Antibody mutations against a DUF6883 domain-containing protein

The site on this DUF6883 domain-containing protein mixes acidic, basic and amide side chains with a few nonpolar ones, spread over helices and loops. An antibody Fv has to cover the nonpolar spots while finding partners for the polar groups it shields from water.

Target sequence: MPNFNKATIDPRKLTDYALNPNHPVGGNKAKVFESALGYNQSNASQLMEQIQKNLANTSATLGKADQYGQRYTVDMLIKGPNGKTATVRTGWIIKSGSNTPEMTTLFVK

Starting Fv: VH: QVQLQQSGADLVRPGASVKLSCTASGFDLTDYQIHWVKQRPEQGLEWIGRIYPETGNTKYAPKFQDKATLTADTSSNTAYLQLSSLTSEDTAVYYCGRGFRLDSWGQGTTLTVSS VL: DIVMTQSQKLMSTSVGDRVSITCKASQIVNKKLAWYQQKPGQSPKPLIYLASYRHTGVPDRFTGSGSGTDFTLTINNVQSDDLADYFCLQLFEKPNTFGAGTKLELK

This is the structural model for those sequences.
């Protein structure tokens, strides 16, 4: 994934979506994050640190490109605060007119 | 409660070395990168470098490459900044900060280098 | 190194006012811009991350805006507790670099 060292992780992708058990689409993702790894809204900052750390060591899979940009998938082995480890799939886009990736989604595989 | 507790003020002579400490409470040091920042009234805030305490991996600003050494002791949940060959230019307040976002800061350590 | 310029060194204001503090980067930093508050004798306190996201516990009268090179911290309904130095920090590339600060003082 180009410019992975300059990637952005929007905290709201975690707190308002992937770690929000009450989100109508992301709620099941949040339940799996907690049961598999022990992540929830209260420790989202630790998950962001782990994602940032793992980007340097993980290969990206090229995804769909369209008028909005070029997409990538990055699967990461993440250790949780509960001591367990699971594969987390992260989705990324380099928007048209940009050269840096932005995280679009995340979930435990 | 997340807290970074730094060592107390220090007065040292030119040419000496000093080791400043930053002890984490309310989180595991190995889960975050730790940054160090120098502050002087006329030169402002300067990023020194960061360490990943879990692995010992470091990155330094070029200006501090030969001045600063970052280490960590995970068993005591403490990060360290060592400054060598001290001069009056090293007189400053030094902060540690948590995470790639610098989302929590220690209280600062005042270092005075005086002949 | 990316130079962060805060052209306003000192701003005088009154309680209840709206103030805007600017920060300009010498090259594009996208949205990887943070704001910090520092009171005399204290460490910097985080306010804003990713140009516009408030850290937990930061009052909603603090808002951040901008992308690319031009960024603004806006304080609505200034309170006496808001009188401090304000710094921007770019988190786009190493070495991370700070603005020189803007002091907000009471008229």
């Amino acid at each position: 994934m180009p410019n992975f060292n300059k990637a952005t992780i929007d905290p709201r992708k975690l707190t308002d979506y992937a770690l929000n058990p009450n989100h109508p689409v992301g709620g099941n993702k949040a339940k799996v994050f907690e049961s598999a790894l022990g992540y929830n809204q209260s420790n989202a900052s630790q998950l962001m640190e782990q994602i940032q750390k793992n980007l340097a060591n993980t290969s990206a899979t090229l995804g769909k490109a369209d008028q909005y940009g070029q997409r990538y998938t990055v699967d990461m082995l993440i250790k949780g605060p509960n001591g367990k480890t699971a594969t987390v799939r992260t989705g990324w886009i380099i928007k048209s007119g940009s050269n840096t990736p932005e995280m679009t989604t995340l979930f435990v595989k | 409660q997340v807290q970074l507790q730094q060592s107390g003020a220090d007065l040292v002579r030119p040419g000496a070395s000093v080791k400043l400490s930053c002890t984490a409470s309310g989180f595991d040091l190995t889960d975050y990168q730790i940054h160090w920042v120098k502050q002087r009234p006329e030169q402002g805030l300067e990023w020194i470098g960061r360490i990943y305490p879990e692995t010992g991996n470091t990155k330094y600003a070029p200006k501090f490459q030969d001045k600063a050494t970052l280490t960590a002791d995970t068993s005591s949940n403490t990060a360290y900044l060592q400054l060598s060959s001290l001069t009056s230019e090293d007189t400053a307040v030094y902060y540690c900060g948590r995470g790639f976002r610098l989302d929590s800061w220690g209280q600062g350590t005042t270092l005075t280098v005086s002949s | 190194d990316i130079v962060m310029t805060q052209s306003q060194k000192l701003m005088s204001t009154s309680v209840g006012d709206r103030v805007s503090i600017t920060c300009k980067a010498s090259q594009i930093v996208n949205k990887k811009l943070a704001w910090y508050q520092q009171k005399p004798g204290q460490s910097p306190k985080p306010l804003i991350y990713l140009a516009s996201y408030r850290h937990t516990g930061v009052p909603d009268r603090f808002t951040g805006s901008g992308s690319g090179t031009d960024f603004t911290l806006t304080i609505n309904n200034v309170q006496s507790d808001d009188l401090a130095d304000y710094f921007c920090l770019q988190l786009f590339e190493k070495p991370n670099t700070f603005g020189a600060g803007t002091k907000l003082e009471l008229k």

Numbering runs sequentially along each chain. Antibody residues are marked heavy or light, and all others belong to the target. Each step mutates the template, meaning the best design so far, and is compared with it. All structures and binding outcomes here are predictions, with no experimental affinity data behind them.

Step 1. Heavy R101F + light K32R + light F92Y makes predicted binding much weaker. In the template, heavy R101 in CDR-H3 lies against M48, light K32 hydrogen-bonds to the A7 backbone, and light F92 covers K6 and T100. The variant cannot be placed reliably, so the effect of each mutation is unknown.

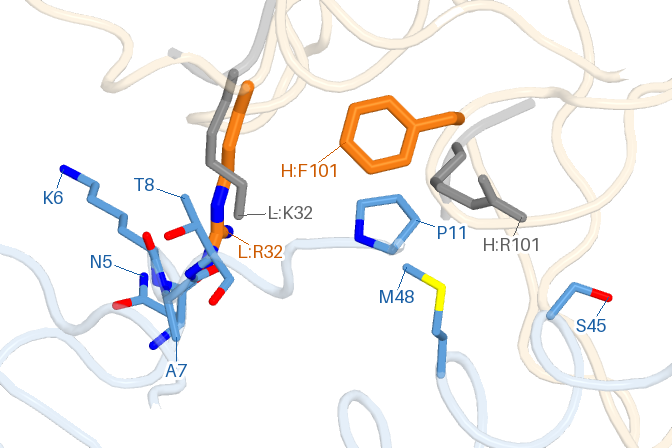
Light K32R and heavy R101F overlaid on the template pose, with old side chains gray, new ones orange and target residues, including A7 and M48, blue. Each close-up shows one of several predicted models, with close polar atoms joined by dashes; the description keeps to bonds found in a majority of the models.

Step 2. With light N30G + light Y49M + light E93R, predicted affinity falls sharply. The mutations remove the amide that bonds to T100, the framework ring against P11 and the acid paired with K6. No dependable pose emerges, but an arginine facing K6 plausibly turns attraction into repulsion.

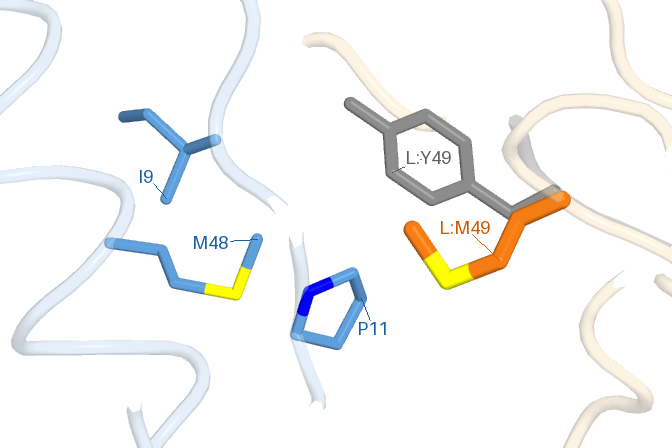
Light Y49M overlaid on the template pose, near I9, P11 and M48.

Step 3. Predicted binding is far weaker for heavy R98K + heavy F100L + light N30L. Heavy R98 only grazes S45, whereas the heavy F100 ring spans M48, E49 and Q52. Leucine offers less flat surface there, and at light 30 it cannot keep the side-chain bond to T100. Either could matter, though the variant's position is unresolved.

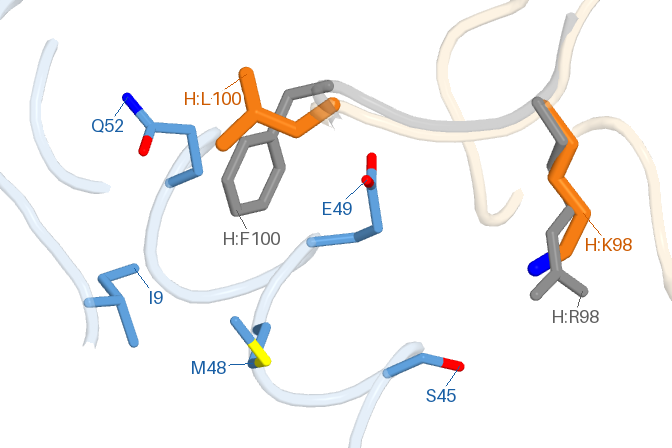
Heavy F100L and heavy R98K overlaid on the template pose, near S45, M48, E49 and Q52.

Step 4. Heavy R101I + light K32T + light Y49K lowers predicted affinity. The antibody shifts: heavy I101 meets S45 instead of M48, light T32 lacks the A7 bond, and light K49 bonds to the S42 backbone in place of the P11 contact. Light N30 and light K31 reach R12, but heavy D31 loses Q46 and heavy Y32 its S45 bond. The new contacts apparently do not make up for the old.

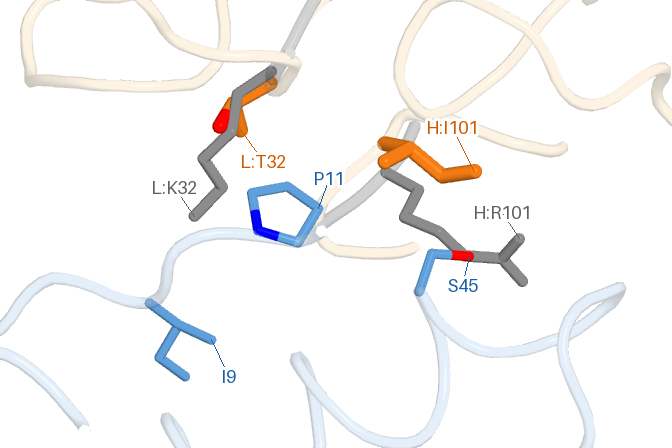
Heavy R101I and light K32T with the template overlaid on the new pose, near I9, P11 and S45.

Step 5. For heavy Y32R + heavy R101W + heavy D103R, predicted affinity falls steeply. Heavy Y32 in CDR-H1 lies along S45, Q46 and E49 and hydrogen-bonds to the first two, while heavy D103 just brushes S45. Losing that ring and adding bulk at heavy 101 may spoil the fit to the helix, but there is no trustworthy pose to check.

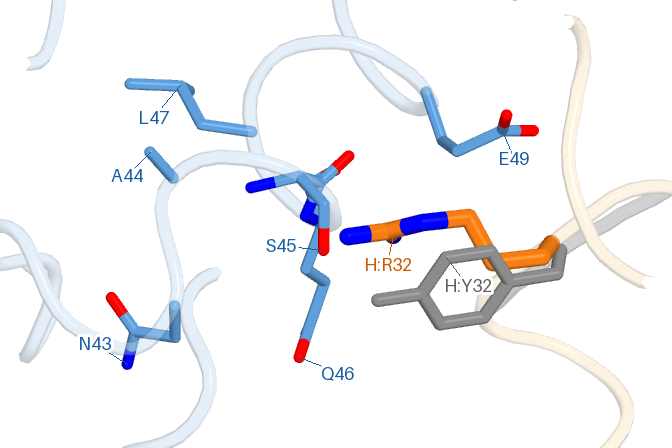
Heavy Y32R overlaid on the template pose, near S45, Q46 and E49.

Step 6. Heavy Q33E + heavy R101L + light F92Y gives much weaker predicted binding. Heavy Q33 bonds to E49 through its backbone, so glutamate could put a negative charge near that acid just as the nearby arginine disappears. This is only an inference, since the complex is not modelled with confidence.

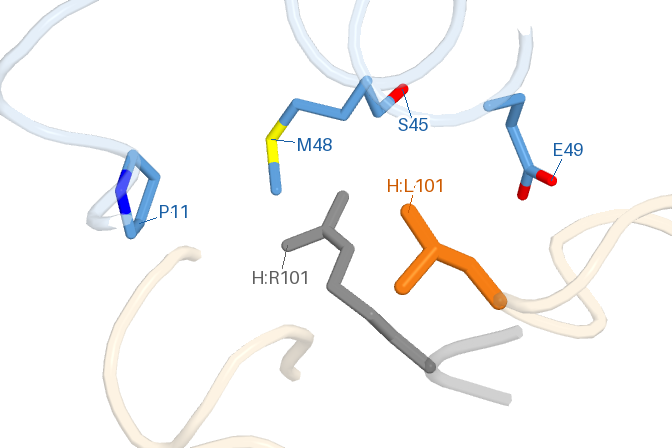
Heavy R101L, with P11, S45, M48 and E49.

Step 7. Predicted affinity falls a long way with heavy D31L + light K32I + light Y53D. Nonpolar side chains replace the hydrogen-bond partners of Q46 and the A7 backbone. In CDR-L2, a small acid replaces the ring covering P11 and R12. Each change could cost a contact, and the variant finds no settled placement.

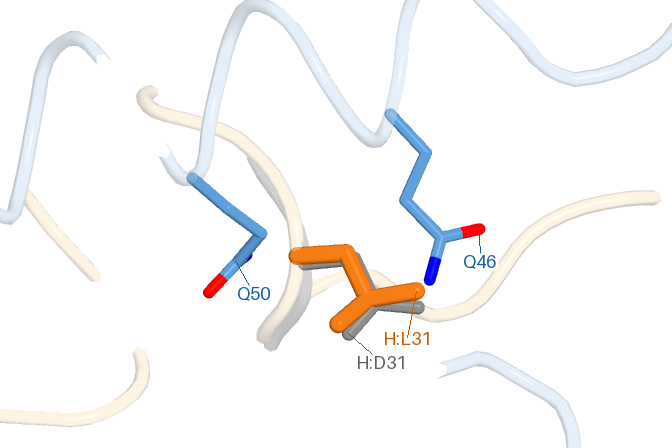
Heavy D31L overlaid on the template pose, near Q46 and Q50.

Step 8. Heavy F100I + light Y49S + light Y53N leaves predicted binding far weaker. Three rings go at once, one from the helix around E49 and two from P11. The smaller replacements probably cover too little surface, although the pose is too uncertain to confirm it.

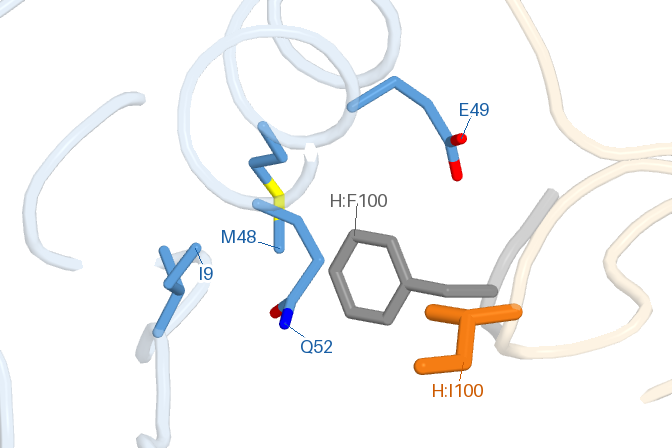
Heavy F100I overlaid on the template pose, near M48, E49 and Q52.

Step 9. With heavy Q33M + heavy Y52I + light F92Y, predicted affinity rises. Light Y92 keeps the K6 contact and adds hydrogen bonds to N99 and T100, as its hydroxyl allows. Heavy I52 rests against K53 as the tyrosine did, while heavy M33 skims Q52 and K53 and loses the backbone bond to E49. CDR-H1 changes partners: heavy D28 gains a salt bridge to K79, heavy D31 moves from Q46 to Q50, and heavy Y32 loses its S45 bond. Light F92Y also appears in steps 1 and 6, so the gain belongs to the combination, which becomes the template.

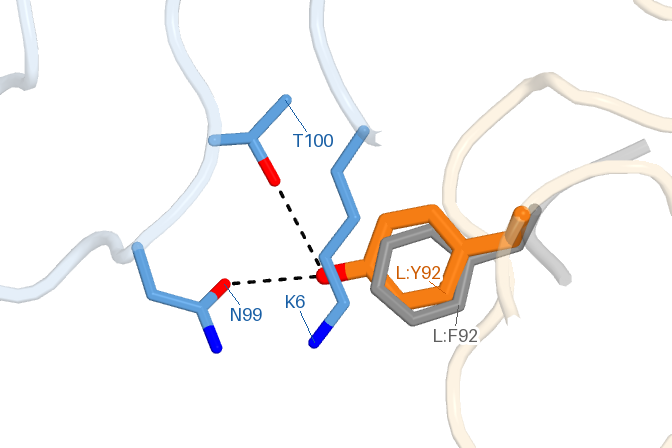
Light F92Y, with K6, N99 and T100.

Step 10. Heavy Y32F + heavy R101L + light Y53F sends predicted affinity sharply down. In this template, heavy R101 forms a salt bridge with E49, heavy Y32 lies against the same residue, and light Y53 hydrogen-bonds to D10 and R12. The mutations strip polar groups from all three. With no credible pose, the loss cannot be divided among them.

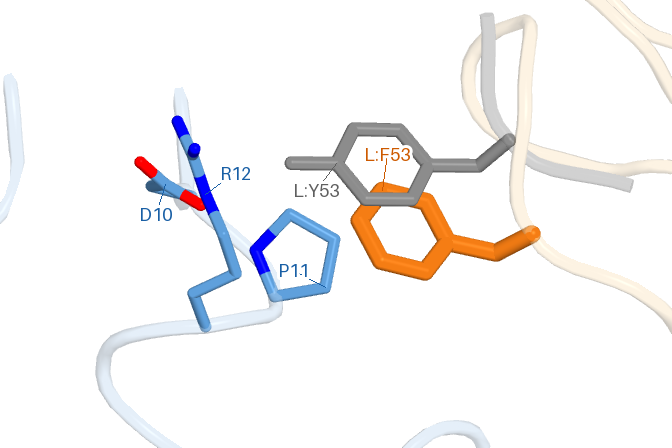
Light Y53F, with D10, P11 and R12.

Step 11. Predicted binding is much weaker with heavy I52F + heavy E54Q + light N30Q. In CDR-H2, heavy I52 touches K53 and heavy E54 pairs with its charge, which neutral glutamine cannot do. The longer amide at light 30 may also miss T100. Both explanations are tentative because the variant's placement is unclear.

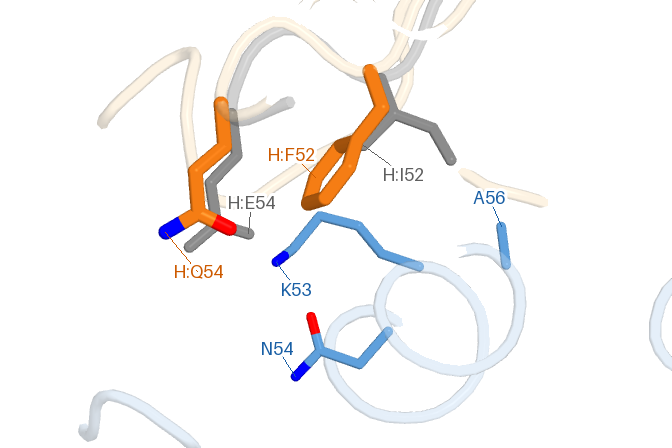
Heavy I52F and heavy E54Q overlaid on the template pose, near K53, N54 and A56.

Step 12. Heavy E54D + light Y53F + light K94F makes predicted binding stronger. The shorter acid keeps the K53 salt bridge. Light F53 gives up its hydrogen bonds but covers P11 and R12, and light F94 in CDR-L3 meets N5, where lysine had no lasting contact. Heavy R101 gains a backbone bond to E49, while heavy D31 and light Y92 lose their bonds to Q50 and T100, respectively. The added ring may help, though it is not tested alone. All three mutations enter the template, which suggests that light Y53F is not the main problem in step 10.

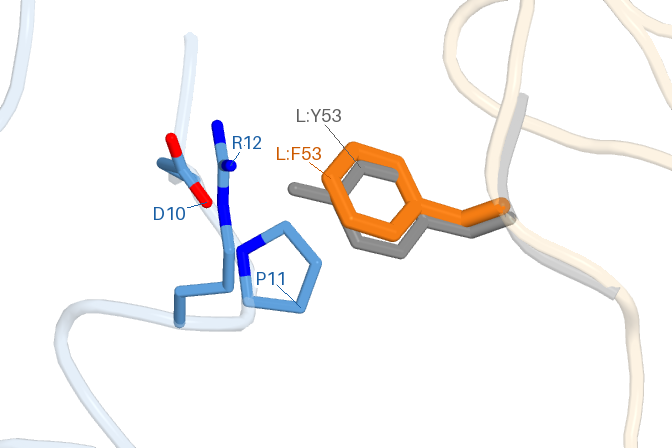
Light Y53F, with D10, P11 and R12.

Step 13. With heavy Y32F + heavy R101L + light E93D, predicted affinity falls heavily. Heavy F32 still meets E49, and light D93 still pairs with K6. Heavy L101, however, hardly reaches E49 and loses the arginine's salt bridge, backbone bond and M48 contact. That makes it the likeliest cause, here and in step 10, although heavy Y32F accompanies it both times.

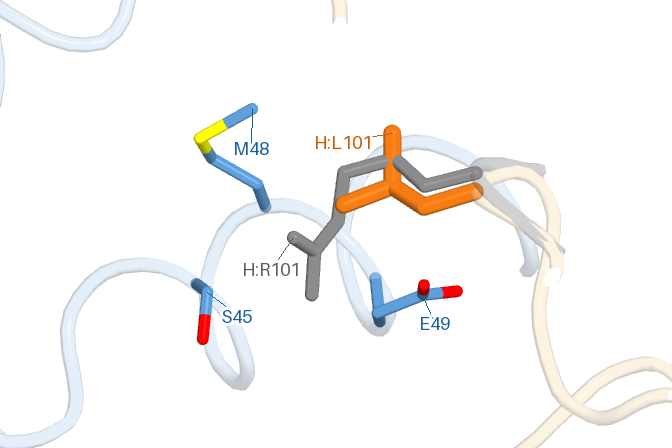
Heavy R101L, with S45, M48 and E49.

Step 14. Predicted binding is weaker for heavy F100S + heavy R101L + light Y92F. Heavy S100 keeps the backbone bond to E49 and adds another hydrogen bond to it, but leaves M48 and Q52. Heavy L101 makes no stable contact, and light F92 loses N99. Serine may partly replace arginine as a partner for E49, which could explain why the fall is smaller than in step 13.

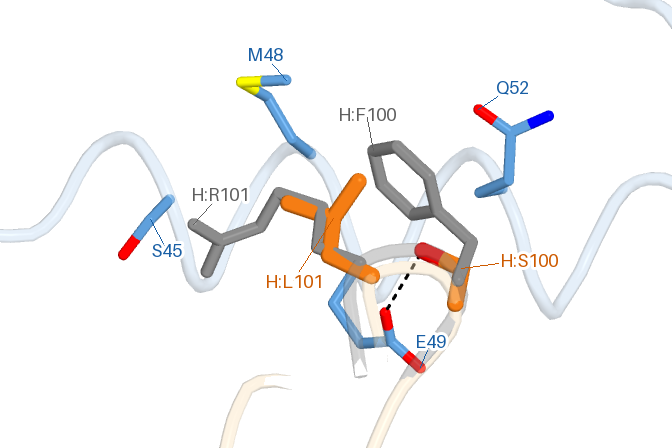
Heavy F100S and heavy R101L, with S45, M48, E49 and Q52.

Step 15. Heavy D28Y + heavy M33Q + light F94Y brings a large fall in predicted affinity. Both salt bridges to K79 disappear, the one from heavy D28 and another from the unchanged heavy D31. Heavy Q33 sits more loosely against K53 than methionine does, and light Y94 only brushes N5. The lost charge pairing probably contributes, alongside the looser packing.

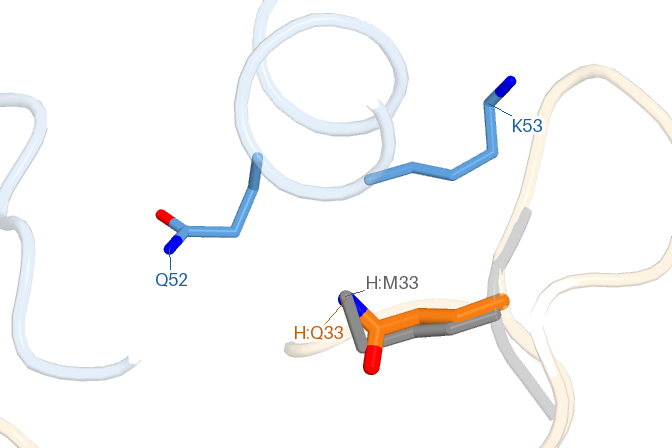
Heavy M33Q, with Q52 and K53.

Step 16. Predicted affinity falls with heavy D28R + heavy F100Q + light L50F. Heavy R28 brings a positive charge next to K79, and heavy D31 again loses its bridge. Heavy Q100 keeps Q52 and the backbone bond to E49 but leaves M48. Light F50 lies along T8 to P11, far more snugly than leucine, yet any benefit seems to be outweighed.

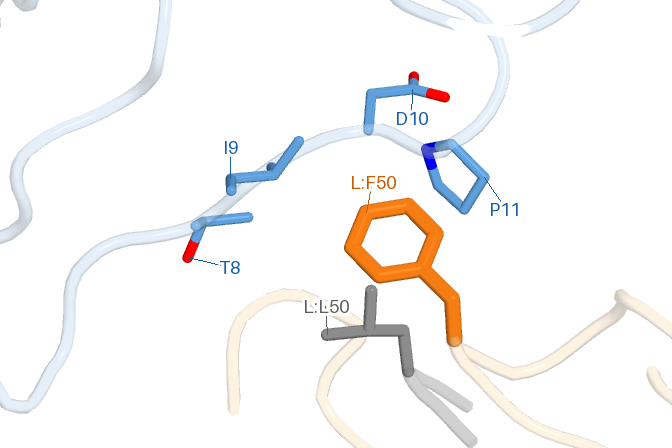
Light L50F, with T8, I9, D10 and P11.

Step 17. Heavy D31N + light F53I + light F94G yields weaker predicted binding. Heavy N31 still touches Q50 but has no charge for K79, and the heavy D28 bridge goes too. Light I53 covers P11 without R12, and light G94 has no side chain to reach N5. As in steps 15 and 16, changing one aspartate accompanies the loss of both bridges, hinting that they work together.

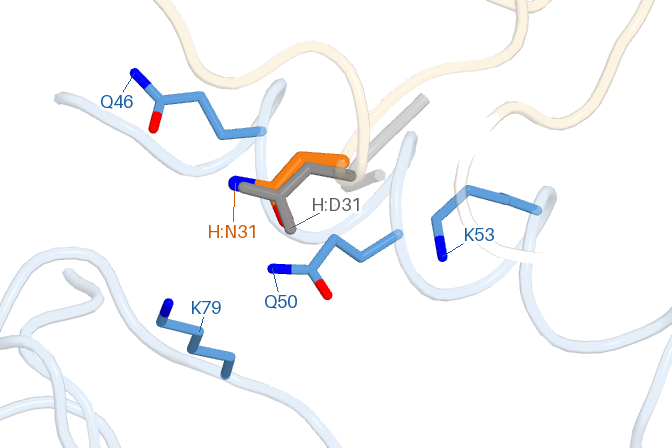
Heavy D31N, with Q46, Q50, K53 and K79.

The best design comes from step 12 and carries heavy Q33M + heavy Y52I + heavy E54D + light Y53F + light F92Y + light K94F. Its interface is modelled confidently, and its predicted binding is much stronger than that of the starting Fv.

Final Fv: VH: QVQLQQSGADLVRPGASVKLSCTASGFDLTDYMIHWVKQRPEQGLEWIGRIIPDTGNTKYAPKFQDKATLTADTSSNTAYLQLSSLTSEDTAVYYCGRGFRLDSWGQGTTLTVSS VL: DIVMTQSQKLMSTSVGDRVSITCKASQIVNKKLAWYQQKPGQSPKPLIYLASFRHTGVPDRFTGSGSGTDFTLTINNVQSDDLADYFCLQLYEFPNTFGAGTKLELK

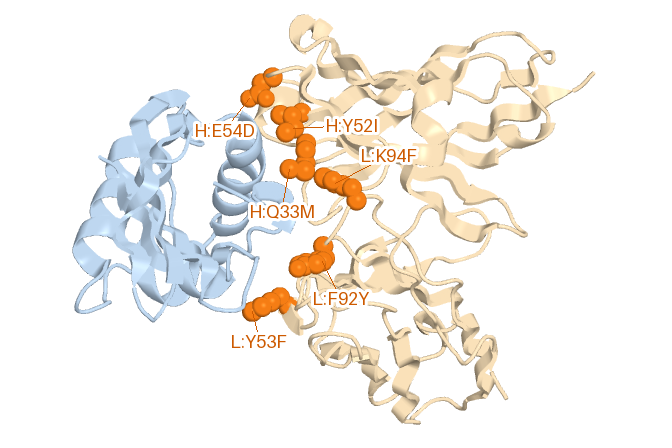
The final complex, with the target pale blue, the antibody pale orange and side chains that differ from the start as orange spheres.

The predictions favor a binder that complements this target's charges, with arginine at heavy 101 for E49, aspartates at heavy 28 and 31 for K79, and acids at heavy 54 for K53 and light 93 for K6. They also favor rings at heavy 100 over M48, E49 and Q52, at light 53 over P11 and R12, and at light 94 against N5. Tyrosine suits heavy 32 beside E49 and light 92 between K6 and N99, while methionine and isoleucine at heavy 33 and 52 lie against K53. Light N30 and light K32 keep their hydrogen bonds to T100 and the A7 backbone.

The changes to avoid are nonpolar residues at heavy 101, loss of the heavy 100 ring, and neutral or positive side chains in place of the acids facing target lysines. Because mutations are always tested in groups, these preferences are inferred, and the most often repeated pattern is that every variant lacking heavy R101 has lower predicted affinity than its template.